The target is bacterial signal peptidase I.

Target sequence: MNKAIREVLDWVIIIAIAFGASYALRHWVVQPYRIQMSSMETTVFPNDLVMVDKISYDFHQPRRGDVIIFWPPGVTTGDPYIKRVIGLPGETVEAKGGKIYVNGKAADEVYLHGYVMPDFSPTPVPQGQLFVMGDNRAVSLDSRSFGTIPTSSIIGRAMFAYWPLKHFVVLRAQTGLAQ

Starting binder sequence: SLHLKLMKITITIPQILGAAFIFLLIDMFLEAVKEHLDQAENDPDYDVEENLAGLKILLGIVIKHITVFLTTMRGKDEAYDREEERERARERNQ

Modelled complex:
Amino acid sequence: MNKAIREVLDWVIIIAIAFGASYALRHWVVQPYRIQMSSMETTVFPNDLVMVDKISYDFHQPRRGDVIIFWPPGVTTGDPYIKRVIGLPGETVEAKGGKIYVNGKAADEVYLHGYVMPDFSPTPVPQGQLFVMGDNRAVSLDSRSFGTIPTSSIIGRAMFAYWPLKHFVVLRAQTGLAQ
Amino acid sequence: SLHLKLMKITITIPQILGAAFIFLLIDMFLEAVKEHLDQAENDPDYDVEENLAGLKILLGIVIKHITVFLTTMRGKDEAYDREEERERARERNQ
Repeated sequence: MNKAIREVLDWVIIIAIAFGASYALRHWVVQPYRIQMSSMETTVFPNDLVMVDKISYDFHQPRRGDVIIFWPPGVTTGDPYIKRVIGLPGETVEAKGGKIYVNGKAADEVYLHGYVMPDFSPTPVPQGQLFVMGDNRAVSLDSRSFGTIPTSSIIGRAMFAYWPLKHFVVLRAQTGLAQ
Repeated sequence: SLHLKLMKITITIPQILGAAFIFLLIDMFLEAVKEHLDQAENDPDYDVEENLAGLKILLGIVIKHITVFLTTMRGKDEAYDREEERERARERNQ
């Protein structure tokens, strides 16, 4: 066999294996995702590209402050939603006195930059469900309107926004509770 | 047999994962290029010059990782060839 032909075949096989592995990673593990909503301003903006972790919730439950991509109940077309996890299963979430309370403990919500929360009634979070809100509290359509969401509807956890570079941000769980 | 013919360049699980990571970086870069072109066309307030410089930075990261990967592959091929030669030398010594 010609040496040049053998070298080409070897590279074709390596590229095919690498492409297959990359496809598997994108399908099951991590994927870029373009933000299309304003509900998470000023944390992320429309048209930002965000890396989404699609696998870690197979190994642990969502944590308070995680930013998630999910399909809300009854949505079968269009774009999925992006929101922050505020209430975990078995908790009760309310807003009073300008702050969010989870099981009676005030949440420290630094991503709101001092926004004063309008009151809402205590909302229990059933097992297997989450209470979610957008960081753009005044405009976000979230659990205040459509209620809690099942964890099975989660596509993945948003890890960081990487494009445009001036919007780079790591999306860490920053929702602490008062001791 | 077939392993030895295909793996004259030894391909390991870390090498497959390294190549897949490079394709992920390329995917991220291409998504950024696509978004850049879309925003440059549709948003008059989009800073084309600043974000083109950002794309150059991302491309530099991709090229750097490809270069490191290829250099690592060449070093492993050379080490593998030396180990095979040592084994053949030991077999001849019997």

All structures and binding outcomes described here are computed predictions, not measurements.

## Mutant 1

Changing F to Q at position 23 and N to K at position 51 of the binder likely disfavors complex formation strongly, relative to the starting design, which remains the reference. In the binder's first helix, F23 lies against target A18, F19 and S22, whereas Q23 keeps only S22, to which it hydrogen bonds. In the second helix, K51 retains the contact with target W163 and adds P164. Loss of aromatic cover over a largely nonpolar patch is a plausible cause, although the two mutations are not separated.

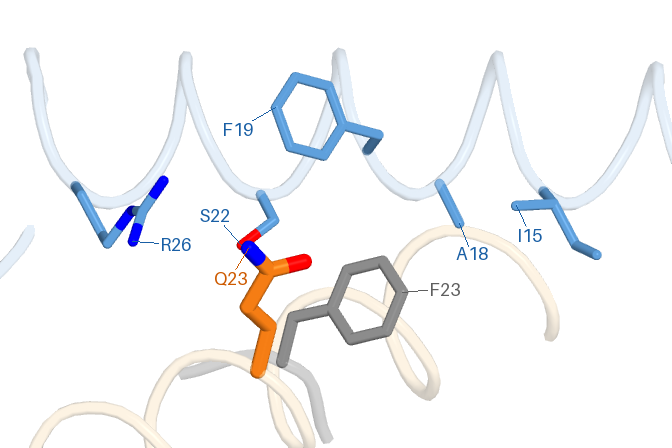
F to Q at binder position 23, with the old side chain in gray, the new one in orange, and target I15, A18, F19, S22 and R26 in blue. Each close-up shows one of several predicted models, with close polar atoms joined by dashes; a bond that most other predictions lack is treated as absent in the text.

## Mutant 2

With I to F at position 11, A to M at position 32 and L to W at position 55, predicted binding is far weaker than in the reference, which is kept. The mutant cannot be placed reliably on the target. In the reference, binder I11 only grazes target I14, while A32 and L55 meet target W163 from separate helices. Enlarging both may leave too little room for the tryptophan.

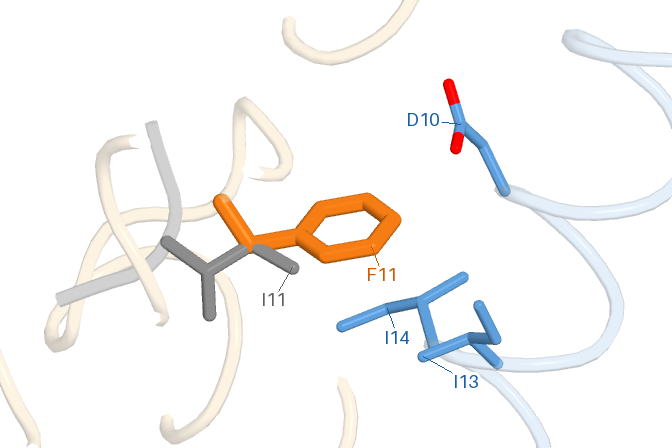
I to F at binder position 11, with target D10, I13 and I14.

## Mutant 3

The combination of F to G at position 23, L to E at position 24 and L to Y at position 55 seems to hurt predicted binding severely and is not retained. No dependable bound structure emerges, so any explanation rests on the old contacts. Glycine removes the ring that covers target A18, F19 and S22, glutamate puts a charge where leucine meets target V30 and M51, and tyrosine adds bulk beside target W163. Any of these could contribute.

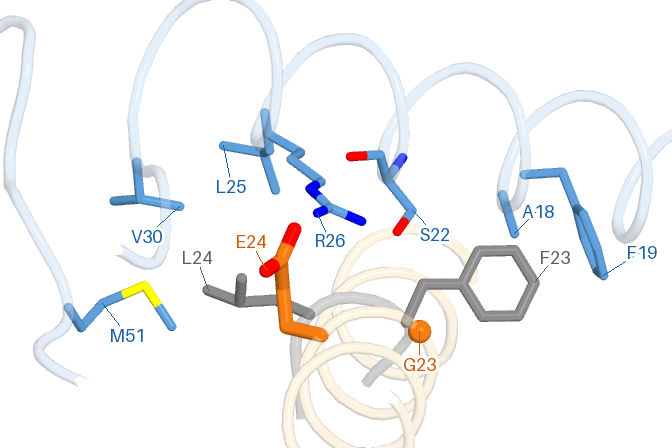
L to E at binder position 24 and F to G at position 23, with target A18, F19, S22, L25, R26, V30 and M51.

## Mutant 4

E to G at position 50 likely leaves complex formation unaffected, and the reference stands. Binder E50, in the second helix, forms a salt bridge with K166 in a target loop, while glycine makes no lasting contact. The ion pair appears to contribute little, as is common where water competes for both charges.

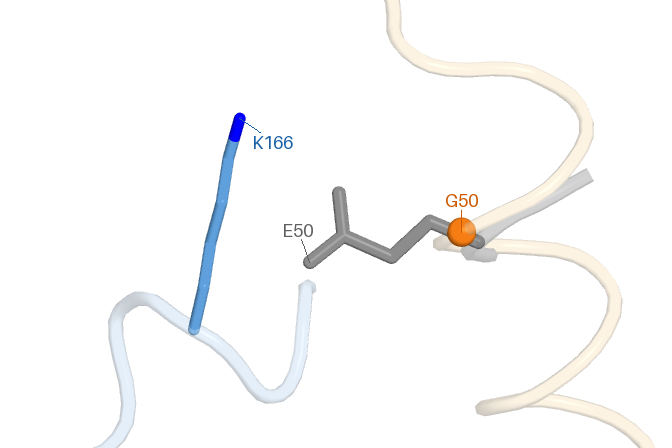
E to G at binder position 50, with target K166.

## Mutant 5

In the mutant carrying A to E at position 32 and Q to L at position 39, modelled binding is much weaker than in the reference, and neither mutation is kept. Binder A32 originally rests against target W163 and Q39 against target N47, but the mutant's position on the target is uncertain. A larger, charged group beside the tryptophan could be costly, as could the loss of a polar partner for the asparagine.

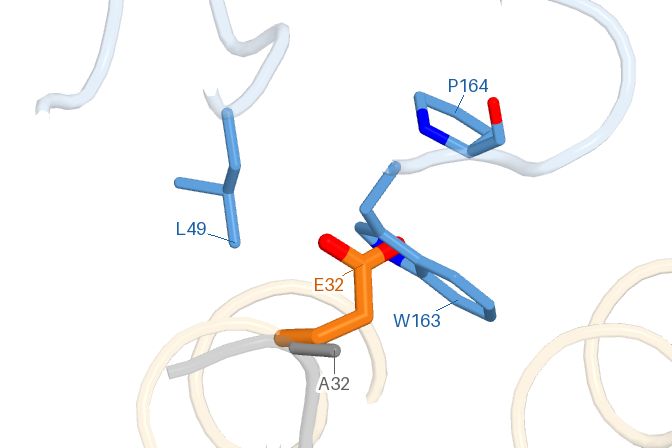
A to E at binder position 32, with the mutant laid onto the reference pose beside target L49, W163 and P164.

## Mutant 6

E to V at position 35 seems to help predicted binding, and this mutant becomes the reference. Binder E35 forms a salt bridge with target R34 and touches N47 and W163. Valine gives up the charge pairing and N47, stays against R34 and W163, and reaches target L49. A compact nonpolar side chain probably suits the surface formed by L49 and W163 better than a carboxylate does. Nearby, binder E31 also gains contact with L49, while binder L24 loses target M51.

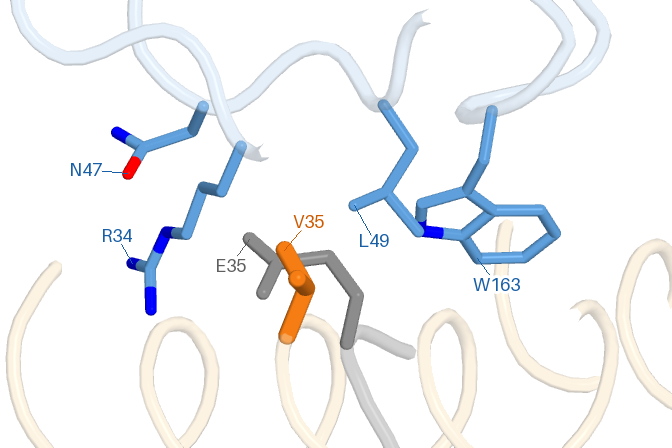
E to V at binder position 35, with target R34, N47, L49 and W163.

## Mutant 7

K to E at position 8 together with A to L at position 32 is predicted to disfavor complex formation strongly, so the reference is unchanged. Binder K8 only brushes target R6, and E8 has no persistent partner. L32 touches target L49 as well as W163, but the backbone hydrogen bond from binder M28 to target Y162 disappears, as does the salt bridge from binder E31 to target R26. The larger leucine may wedge the helix away from the target, though the charge reversal could also matter.

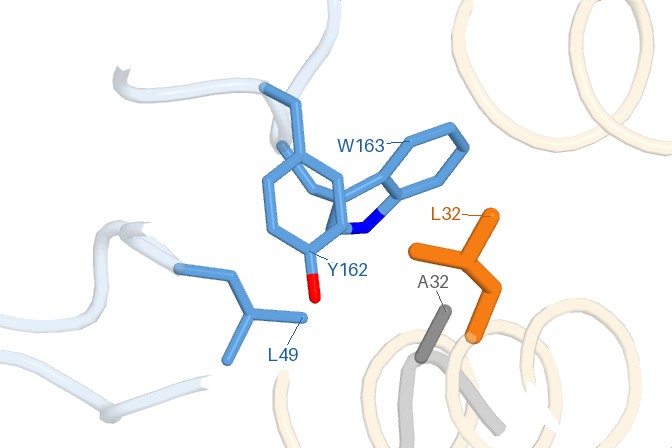
A to L at binder position 32, with target L49, Y162 and W163.

## Mutant 8

With I to L at position 9 and D to H at position 27, computed binding is about as strong as in the reference, which is retained. Binder position 9 loses its contacts with target L9 and I13. H27 lies against target R26 and P32, and the salt bridges to R26 from binder D27 and E31 are both gone. New packing, including binder L24 against R26, may offset these losses.

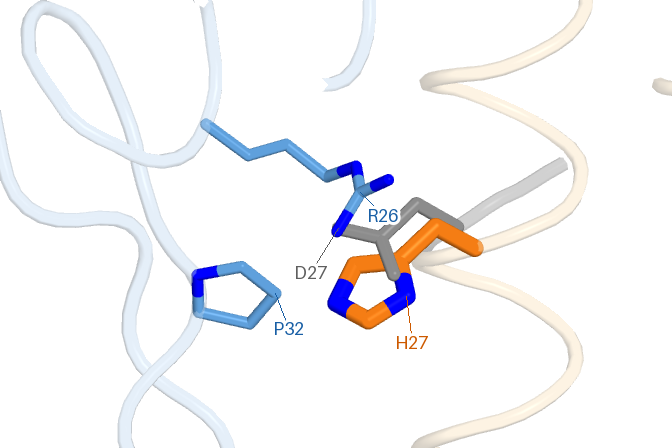
D to H at binder position 27, with target R26 and P32.

## Mutant 9

On its own, D to H at position 27 seems not to matter for predicted binding, and the reference stays. Histidine again contacts target R26 and P32 at the expense of the salt bridges to R26. With the mutation isolated, a ring against the arginine and proline appears to be a roughly even trade for charge pairing.

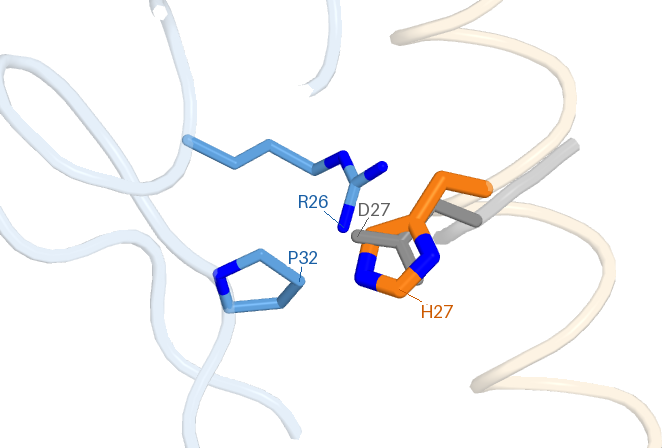
Target R26 and P32 beside the D to H mutation at binder position 27.

## Mutant 10

I to V at position 9 is expected to leave complex formation essentially unaffected and is not carried forward. The shorter valine no longer reaches target L9 and I13 and only skims D10, while binder L24 picks up target L25. Together with mutant 8, this suggests that position 9 contributes little to the interface.

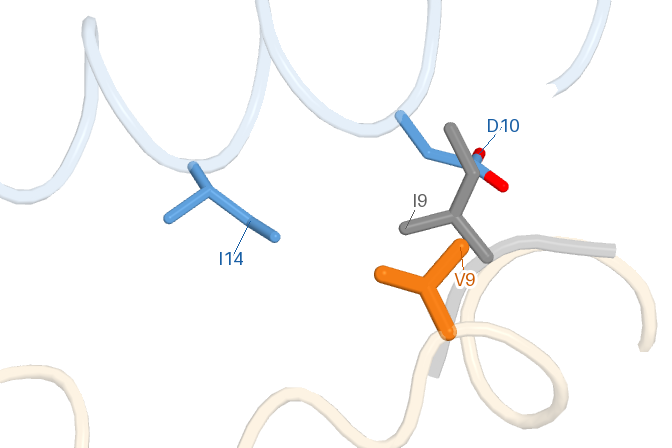
I to V at binder position 9, with the old binder laid onto the new pose beside target D10 and I14.

## Mutant 11

In the mutant with F to G at position 23, D to E at position 38 and L to F at position 55, predicted binding is weaker than in the reference, which is kept. E38 preserves the salt bridge to target R34, and F55 still meets target W163. G23, however, loses target A18 and F19 and makes only glancing contact with S22 and R26. Binder V35 also parts from W163, and binder D81 loses its salt bridge to target K3. Removal of the F23 ring and crowding at W163 are both plausible causes.

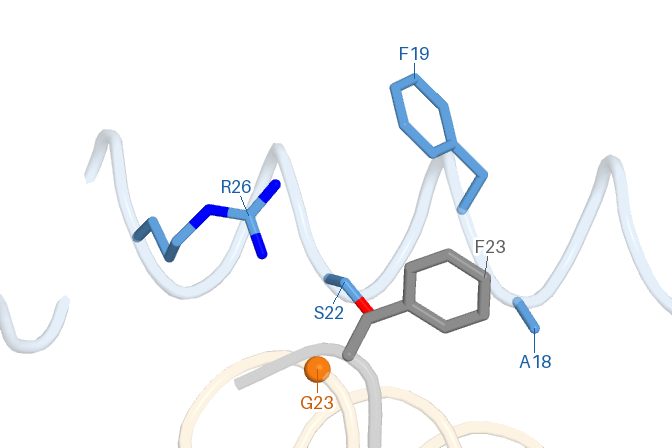
F to G at binder position 23, with target A18, F19, S22 and R26.

## Mutant 12

Pairing Q to K at position 15 with D to H at position 27 seems to help modelled binding, and both mutations enter the reference. Binder Q15 has no stable partner, whereas K15 lies against target W11 and I14, plausibly through the hydrocarbon part of its side chain. Binder T12 and I16 also gain I14, and binder K8 forms a salt bridge with target D10. H27 contacts target R26 and P32 as before. Because the histidine alone is neutral in mutant 9, the gain probably comes from the lysine, alone or in combination with it.

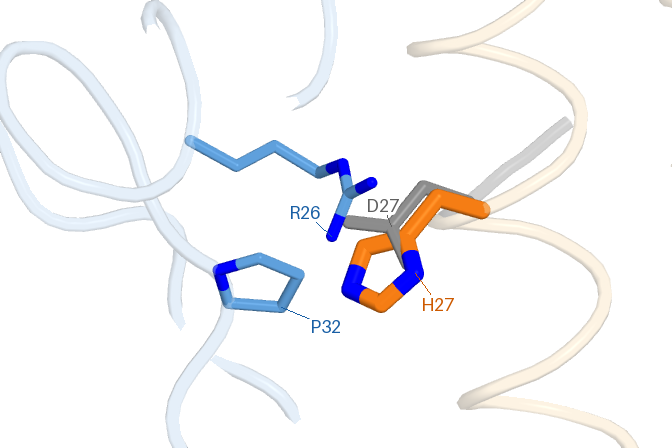
D to H at binder position 27, shown against target R26 and P32.

## Mutant 13

Y to E at position 46, E to R at position 50 and L to K at position 58 together likely disfavor complex formation by a wide margin, and none is kept. Binder position 46, in a loop, loses a marginal contact with target W163. R50 places a positive charge near target K166, and K58 keeps W163 but loses target L165. The backbone hydrogen bond from binder M28 to target Y162 is also lost. Since mutant 4 removes the K166 salt bridge without penalty, charge repulsion or a lysine in a nonpolar patch is a likelier explanation than the missing ion pair.

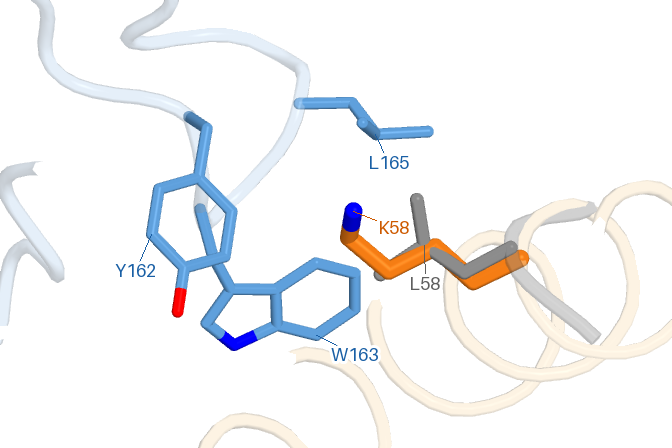
L to K at binder position 58, with target Y162, W163 and L165.

## Mutant 14

With P to Q at position 14, A to T at position 20 and E to L at position 31, predicted binding is stronger than in the reference, which this mutant replaces. Binder position 14 has no lasting target contact in either form, but removing a proline may steady the first helix. T20 touches target A21 and S22, where alanine touches A18 and S22. L31 keeps the glutamate's partners, target P32 and L49, and better matches their nonpolar character. The gain cannot be assigned to any one mutation.

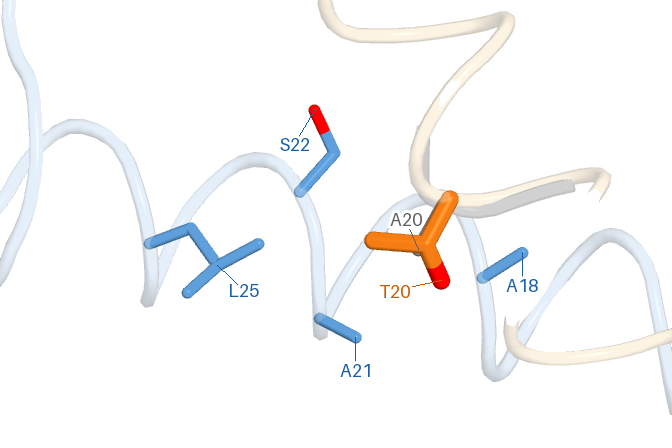
A to T at binder position 20, with target A18, A21, S22 and L25.

## Mutant 15

Combining M to R at position 28, V to F at position 35 and L to P at position 55 seems to hurt computed binding greatly, and the reference stands. The binder shifts on the target. Position 28 leaves target M51 and Y162 for Y33, position 35 leaves R34, L49 and W163 for G78, and position 55 leaves W163 for a faint contact with R34. Binder H27 and L31 lose target P32, and A32 loses W163. A charge at a nonpolar site, added bulk and a proline within a helix could each drive the displacement.

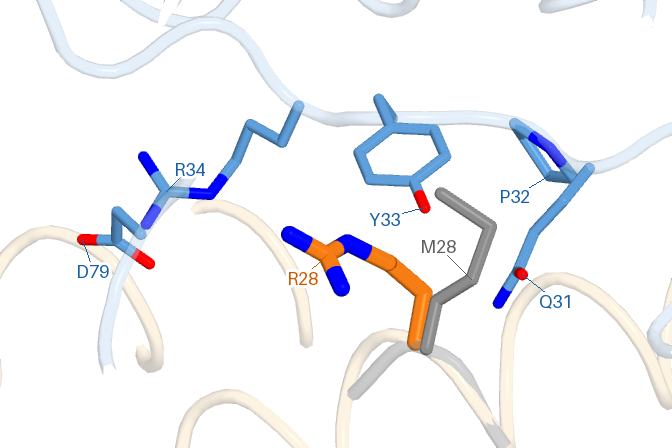
M to R at binder position 28, with the old binder laid onto the new pose beside target Q31, P32, Y33, R34 and D79.

## Mutant 16

H to F at position 36 likely has no appreciable effect on complex formation and is not adopted. Both side chains sit at the limit of contact with target W163, so the more hydrophobic ring probably finds little surface to bury.

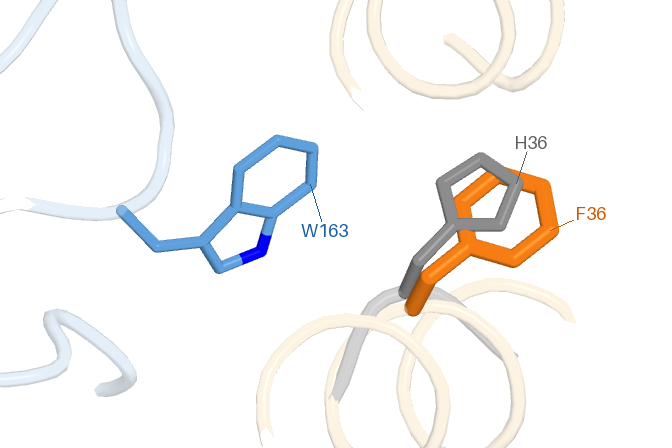
H to F at binder position 36, with target W163.

## Mutant 17

In the mutant with A to S at position 32, H to F at position 36 and L to N at position 37, expected binding is about as strong as in the reference, which is unchanged. Binder S32 maintains the contact with target W163, F36 remains at its fringe, and position 37 engages the target in neither form. Serine is tolerated, whereas mutants with methionine, glutamate or leucine at position 32 fare far worse, which is consistent with a size limit there.

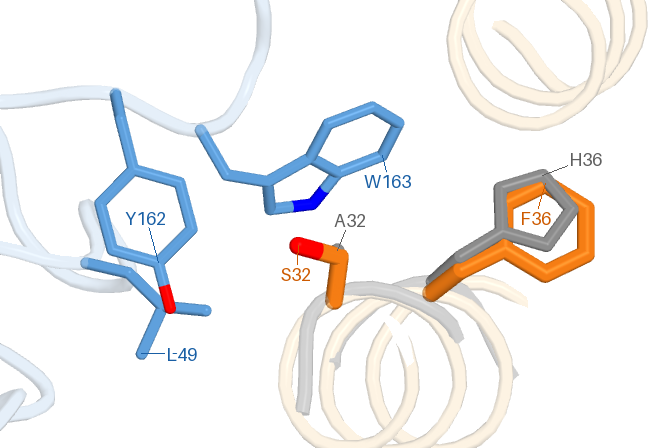
A to S at binder position 32 and H to F at position 36, with target L49, Y162 and W163.

## Mutant 18

K to V at position 15 with G to V at position 54 seems to hurt predicted binding, and neither is retained. Binder V15 keeps target W11 but no longer reaches I14. V54 makes fuller contact with target W163 and L165 than glycine does, yet binder M28 loses its backbone hydrogen bond to target Y162, and binder I16 and F23 lose target I14 and S22, respectively. Shorter reach at position 15 or extra bulk at position 54 may be responsible.

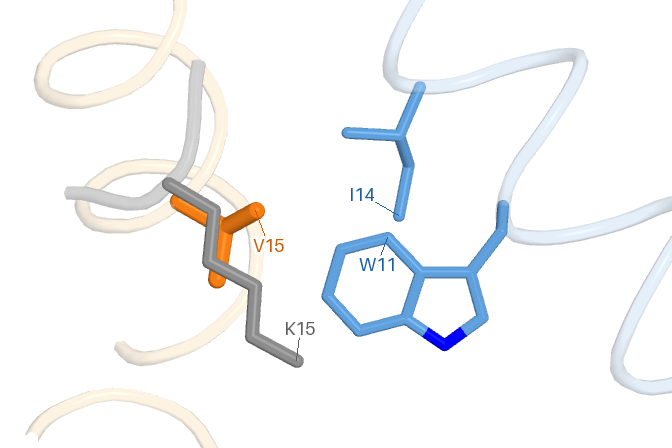
K to V at binder position 15, with target W11 and I14.

## Final design

The best design is mutant 14, which has a confidently modelled interface and is predicted to bind far better than the start. It carries P to Q at position 14, Q to K at position 15, A to T at position 20, D to H at position 27, E to L at position 31 and E to V at position 35.

Final binder sequence: SLHLKLMKITITIQKILGATFIFLLIHMFLLAVKVHLDQAENDPDYDVEENLAGLKILLGIVIKHITVFLTTMRGKDEAYDREEERERARERNQ

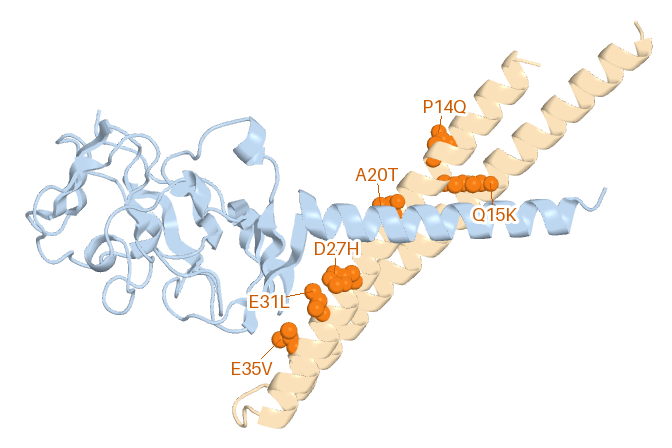
The whole final complex, with the target in pale blue, the binder in pale orange and the side chains that differ from the start as orange spheres.

## What the predictions favor

The predictions favor a largely nonpolar binding face along the first helix, supported by the second. Against the target's helix, they favor a long side chain such as lysine at binder position 15, spanning target W11 and I14, and phenylalanine at position 23, covering A18, F19 and S22, with threonine accommodated at position 20. Against the target's strands, they favor hydrophobic residues at binder positions 24, 28 and 31, a compact valine at 35, and an intact backbone hydrogen bond from binder M28 to target Y162. Target W163 appears best enclosed by a small residue at binder position 32, alanine or serine, with leucines at 55 and 58.

Salt bridges to target R26 and K166 appear dispensable, and binder positions 9, 36 and 37 tolerate the changes tried. The features to avoid are inferred from combined mutations and are therefore less certain individually: loss of the ring at position 23, charge at 24, 28 or 58, a positive residue facing target K166, proline within the helices, and extra bulk around target W163 at positions 32, 35, 54 and 55.